# Tuning an antibody Fv against a TonB C-terminal domain protein

The starting design was an antibody Fv whose heavy and light chains sat side by side on a largely helical, lysine-rich face of a TonB C-terminal domain-containing protein from Helicobacteraceae. All structures here were predicted by computer, and every outcome was calculated from the modelled interface rather than measured.

Target sequence: MGEEEQEFLEDNLRTIGAITQRYLKYPSIAGQLGQEGINAVEFYLHPNGDISDLRLIRSVGYTLLDKNSLKTIEVAYKDYPRPKTKTKIRIKVYYKIYGR

Starting design: VH: EVQLQESGPSLVKPSQTLSLTCSVTGDSNGDDYWSWIRKFPGNKLEYMGYIAYDGSTGYHPSLKSRISITRDTSKNQHYLQLSSVTTEDTATYYCANFDNGYWGEGTLVTVSA VL: DIVLTQSPATLSVTPGDSVSLSCRASQSISVYLHWYQQKSHESPRLLIKYASTLESGIPSRFSGSGSGTDFTLSINSVETEDFGMYFCQQDETDLYTFGGGTKLEIK

Residues are numbered sequentially along each chain, without an antibody numbering scheme.

The heavy chain covered one end of a target helix. Its A52, Y53 and D54 gathered around target T63, while its Y33 and D99 met target K67, the aspartate through a salt bridge. The light chain lay farther along, with its V31, Y32 and Y50 spread over target K71, E74 and V75. Light-chain K49 paired with target E74, and light-chain E92 reached a neighboring loop to pair with target K25.

Each step was compared with the parent sequence, meaning the best design up to that point.

## The heavy-chain loops at the helix

The first step combined heavy-chain A52V and D99T, and the design ranked lower. In the parent sequence, A52 in CDR-H2 rested against target T63, and D99 in CDR-H3 formed the salt bridge to target K67. The variant could not be placed reliably on the target. Valine adds branched bulk and threonine removes a negative charge, so either could have been responsible. Neither was kept.

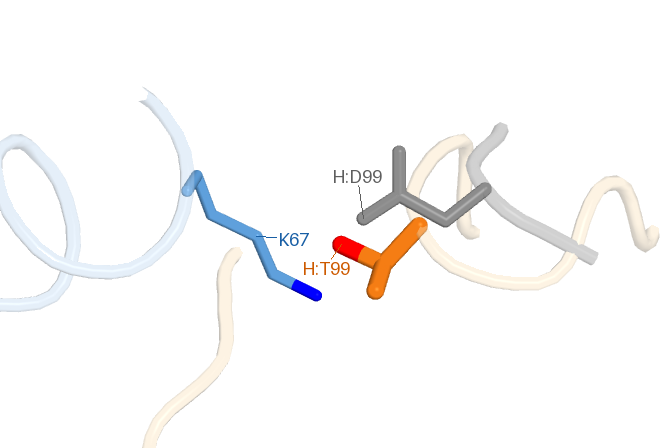
Heavy-chain D99T beside target K67, with the variant laid onto the earlier design's pose; in the close-ups, old side chains are gray, new ones orange and target residues blue. The close-ups each come from a single predicted structure, whose polar contacts are dashed; a bond that most other predictions lack is treated as absent in the text.

## The light-chain loops

Light-chain T93W made the modelled interaction weaker. This CDR-L3 threonine had no consistent contact with the target, and with tryptophan the binding geometry became uncertain. No lost side-chain contact explained the result, though the large ring may have disturbed the loop. Threonine stayed.

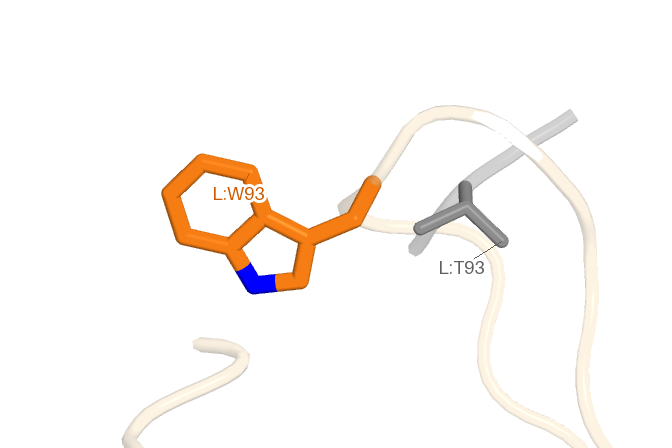
Light-chain T93W, with no target residue near enough to be drawn.

Light-chain Y32R also underperformed in silico. The CDR-L1 tyrosine had lain against target K71 and V75, whereas the arginine variant had no dependable placement. An aromatic ring can cover both a valine and the hydrocarbon stem of a lysine, and a flexible, charged side chain was probably a poor replacement.

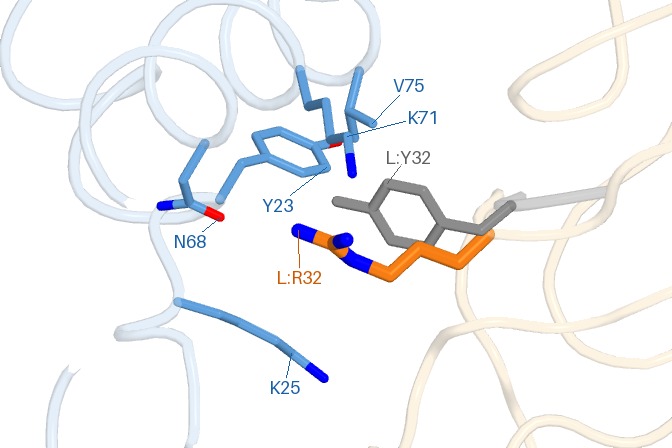
Light-chain Y32R among target Y23, K25, N68, K71 and V75.

With light-chain E92Y and D94E together, computed binding went up sharply. At position 92 of CDR-L3, the salt bridge to target K25 gave way to a tyrosine that lay against that lysine and made a backbone hydrogen bond to it. At position 94, aspartate had only grazed target P27 and L64. Glutamate, one methylene longer, settled against target P27, I29 and L64 and hydrogen-bonded to the backbone of target S28.

Elsewhere, light-chain D91 gained a salt bridge to target K71, while light-chain Y50 lost contact with that residue. A closer fit of CDR-L3 plausibly drove the gain, but this step could not divide the credit between the substitutions. Both entered the parent sequence.

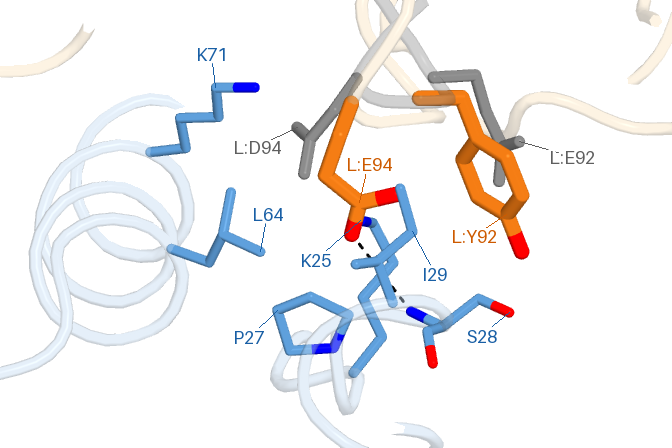
Light-chain E92Y and D94E with target K25, P27, S28, I29, L64 and K71.

## Around target T63 and K67

Heavy-chain A52N ranked far lower. The alanine had touched target T63, and with asparagine the prediction no longer settled on a trustworthy arrangement. Valine, present in the first step, was also larger than alanine, so both results were consistent with a site that had little spare room. Alanine was retained.

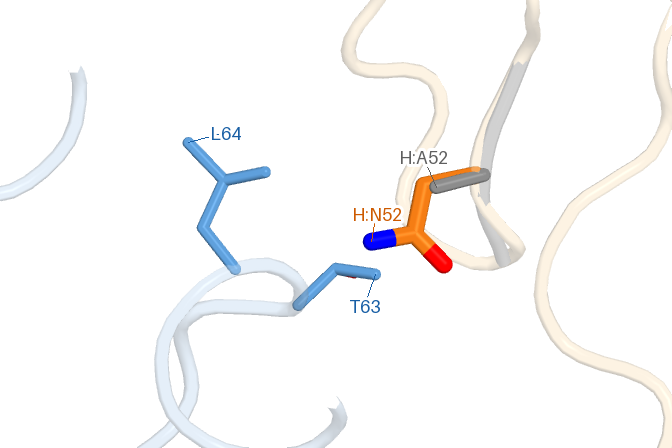
Heavy-chain A52N near target T63 and L64, with the variant superimposed on the earlier design's pose.

Heavy-chain Y33A left computed binding essentially unchanged. Tyrosine and alanine at this CDR-H1 position both contacted target K67, suggesting that the ring added little in this setting. With no clear advantage for alanine, the parent sequence kept its tyrosine.

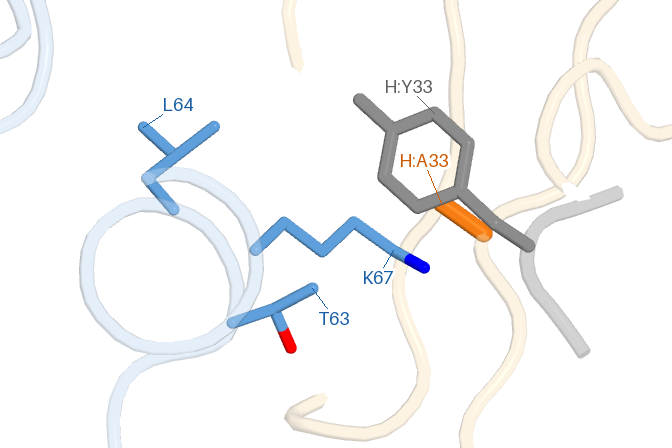
Heavy-chain Y33A beside target T63, L64 and K67.

The modelled interaction got stronger with heavy-chain Y53D. The CDR-H2 tyrosine had leaned on target T63, which the aspartate scarcely reached, so the benefit seemed to arise elsewhere. Heavy-chain D32 now contacted target K67 and formed a salt bridge with it, perhaps because removing the ring let CDR-H1 approach the helix.

There were apparent costs. Heavy-chain D31 came near the similarly charged target D66, and target K71 lost its contact with light-chain Y32 and its hydrogen bond to the backbone of light-chain D91. The net effect was still favorable, and Y53D was carried forward.

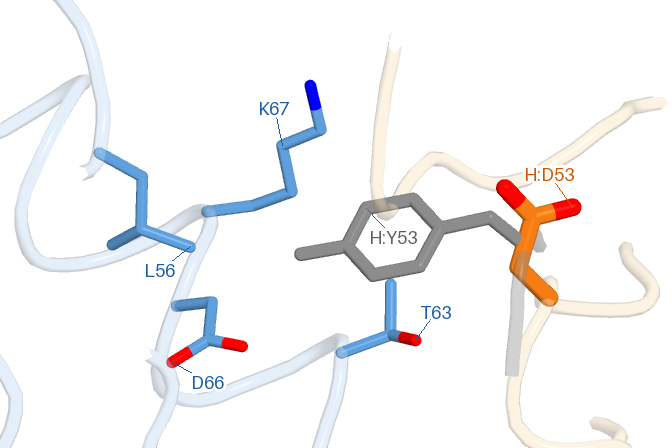
Heavy-chain Y53D with target L56, T63, D66 and K67.

## The target loop at P27 to I29

Light-chain E94D, which restored the original residue, sent computed binding steeply down. Like glutamate, aspartate hydrogen-bonded to target S28 and to the backbone of target S28 and I29. It lay against those two residues but lost glutamate's contacts with target P27 and L64.

The wider interface shifted too. Heavy-chain Y50 reached target I29 and light-chain Y32 hydrogen-bonded to the backbone of target Y23, but heavy-chain Y33 left target T63 and K67, and heavy-chain D54 lost a backbone hydrogen bond to target T63. Because the charge was unchanged, length was the likely explanation: glutamate seemed able to reach the loop while the heavy chain stayed seated. E94 remained.

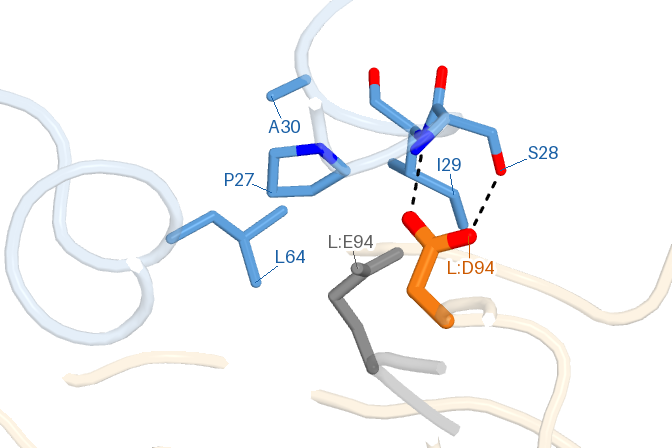
Light-chain E94D against target P27, S28, I29, A30 and L64.

## Along the helix from K67 to V75

Heavy-chain D99H underperformed badly in silico. Aspartate had supplied both close contact and a salt bridge to target K67, and the histidine variant gave no reliable model of the complex. Histidine and the earlier threonine both lack a negative charge, which suggested that this position needed an acidic partner for the lysine. D99 was kept.

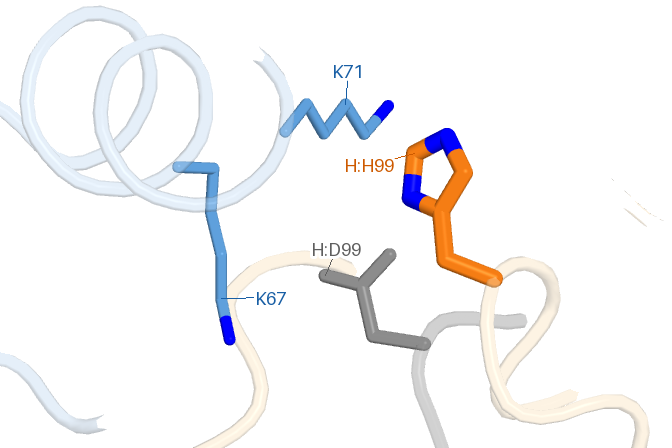
Heavy-chain D99H near target K67 and K71, with the variant overlaid on the earlier design's pose.

After light-chain Y50K, the modelled interaction was much weaker. This CDR-L2 tyrosine had covered target E74 and V75, and the lysine variant could not be positioned with confidence. A lysine might have looked like a partner for target E74, but light-chain K49 had filled that role from the start. Trading a broad ring for another positive charge on a lysine-rich face probably hurt, and tyrosine stayed.

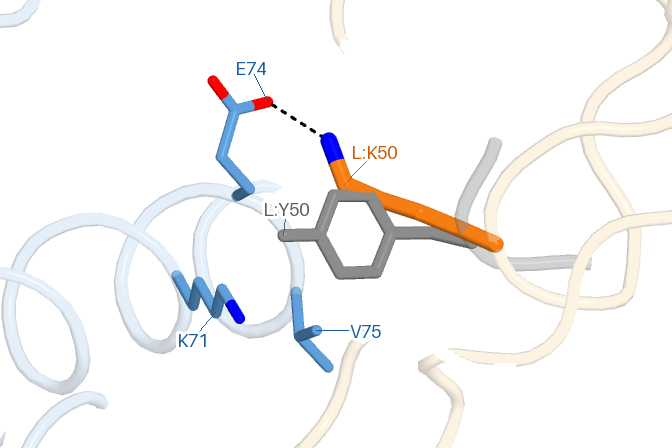
Light-chain Y50K with target K71, E74 and V75.

Heavy-chain Y33A was tried again, now alongside heavy-chain D53, and it outperformed the parent sequence in silico. In this background the tyrosine had contacted target T63 and K67 and hydrogen-bonded to target K71. Alanine kept only the contact with K67.

Target K71 regained its contact with light-chain Y32 and its hydrogen bond to the backbone of light-chain D91, although its close packing with D91 was lost, as were the interactions of heavy-chain D32 with target K67. Removing the ring may have freed the target's K71 to sit better against the light chain. The substitution was kept, illustrating how a change that is neutral in one background can help in another.

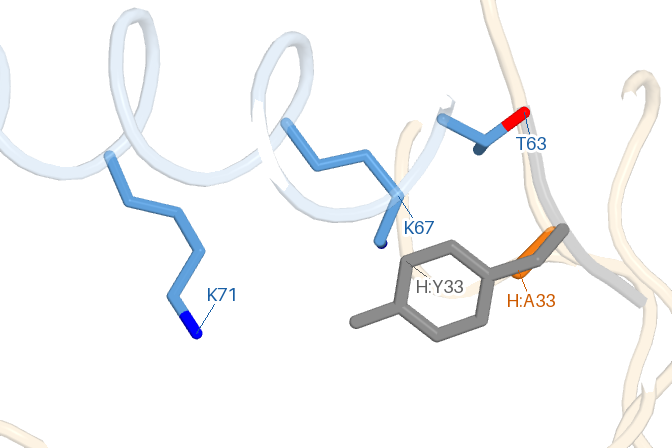
Heavy-chain Y33A with target T63, K67 and K71.

Light-chain Y32E ranked much lower. The tyrosine had by now been touching target K25, K71 and V75, and glutamate left the complex without a well-defined arrangement despite the nearby lysines. Since arginine had also fared poorly, the position apparently needed the ring's surface more than a charge of either sign. Y32 was retained.

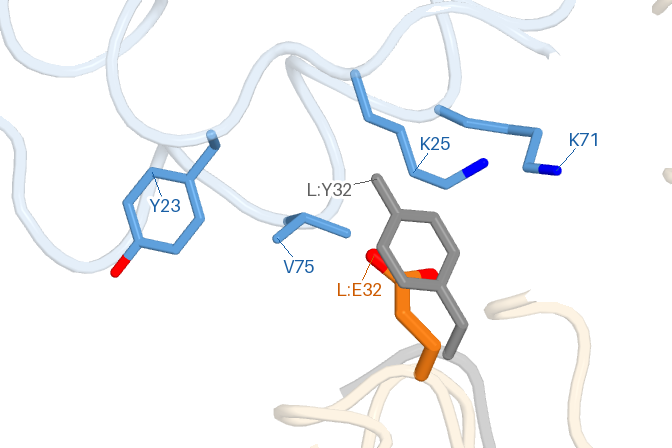
Light-chain Y32E near target Y23, K25, K71 and V75, with the variant laid onto the earlier design's pose.

Computed binding rose with heavy-chain F98I. Neither residue made lasting contact with the target, so the effect was presumably indirect. The next residue in CDR-H3, D99, gained contact and a salt bridge with target K71, and light-chain Y50 touched that lysine again. In exchange, light-chain Y32 lost its contact with target K71, light-chain D91 its backbone hydrogen bond to the same residue, and light-chain E94 a hydrogen bond to target S28. The smaller side chain may have let CDR-H3 present its aspartate better, and I98 joined the parent sequence.

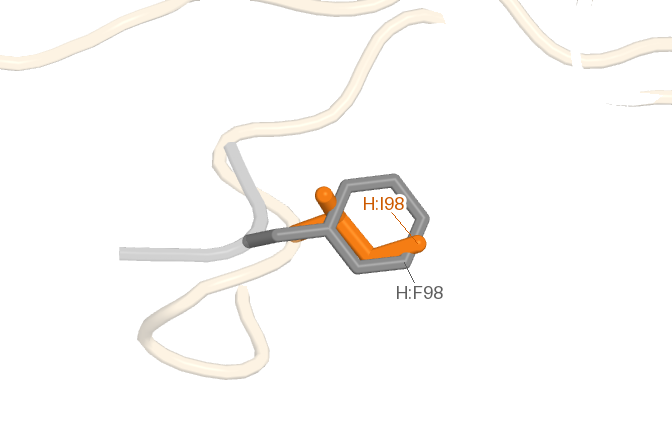
Heavy-chain F98I, with no target residue close enough to appear.

## The rim of the interface

Light-chain S30I ranked about level with the parent sequence. The CDR-L1 serine had no persistent target contact, whereas isoleucine reached target Y23. Meanwhile, heavy-chain D54 lost contact with target Y62, and heavy-chain D99 packed less closely with target K71. The gain and losses may have canceled, and serine stayed.

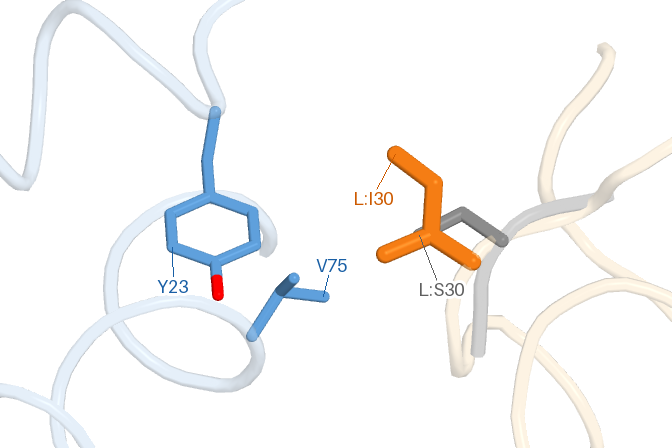
Light-chain S30I with target Y23 and V75.

Light-chain V31I made no appreciable difference to the modelled interaction. Both side chains touched target V75, and the extra carbon found no new partner. Valine seemed sufficient for this small hydrophobic contact and was kept.

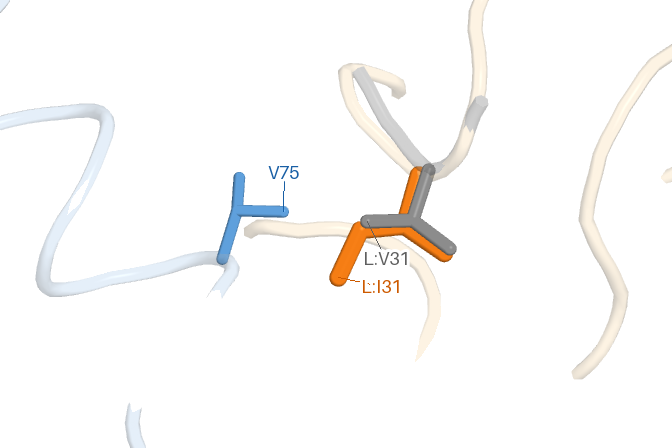
Light-chain V31I beside target V75.

With heavy-chain D31S, computed binding held steady. The CDR-H1 aspartate had contacted and hydrogen-bonded to target T63, but it also sat against the negatively charged target D66. Serine replaced that like-charge pairing with a hydrogen bond to D66 while giving up the interactions with T63, and heavy-chain D99 loosened its packing with target K71. The trade appeared even, so D31 remained.

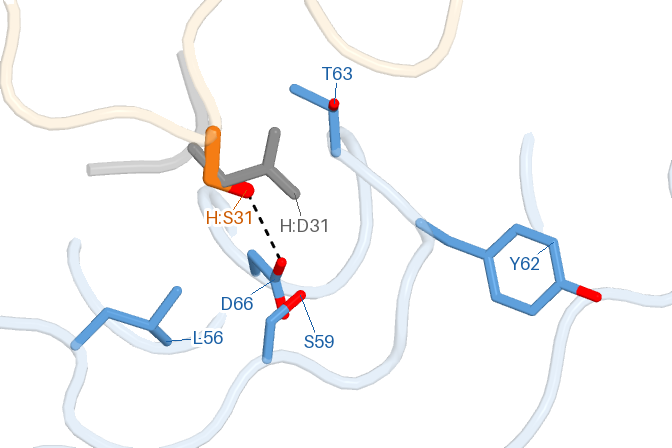
Heavy-chain D31S among target L56, S59, Y62, T63 and D66.

## What the target asks of a binder

The best design overall carried heavy-chain Y33A, Y53D and F98I with light-chain E92Y and D94E. It ranked far higher than the starting design, and its interface was predicted with confidence.

Final design: VH: EVQLQESGPSLVKPSQTLSLTCSVTGDSNGDDAWSWIRKFPGNKLEYMGYIADDGSTGYHPSLKSRISITRDTSKNQHYLQLSSVTTEDTATYYCANIDNGYWGEGTLVTVSA VL: DIVLTQSPATLSVTPGDSVSLSCRASQSISVYLHWYQQKSHESPRLLIKYASTLESGIPSRFSGSGSGTDFTLSINSVETEDFGMYFCQQDYTELYTFGGGTKLEIK

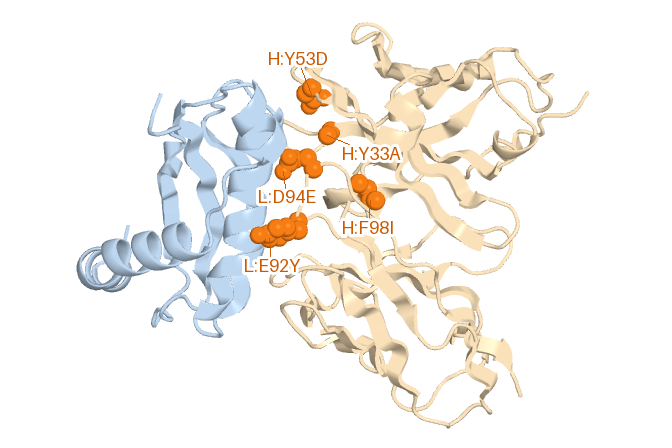
The whole final complex, with the target in pale blue, the binder in pale orange and side chains that differ from the start as orange spheres.

The predictions favored acidic partners for the target's central lysines. In the final model, heavy-chain D99 bridged target K67 and K71, supported by heavy-chain D32 at K67 and light-chain D91 at K71. Around target V75, they favored the tyrosine rings at light-chain positions 32 and 50. At target P27, S28, I29 and L64, they preferred the reach of glutamate at light-chain position 94, with light-chain Y92 lying against target K25, although that tyrosine was never tested alone.

Near target T63 and K67, the models favored compact side chains: alanine at heavy-chain position 52, aspartate at 53 and, with that aspartate in place, alanine at 33. Behind the interface, isoleucine was preferred to phenylalanine at heavy-chain position 98, while the substitutions tried at the rim offered no clear gain.

The predictions argued against putting charges in place of light-chain Y32 or Y50, removing the acid at heavy-chain position 99, shortening light-chain E94, or adding bulk at heavy-chain position 52 or light-chain position 93.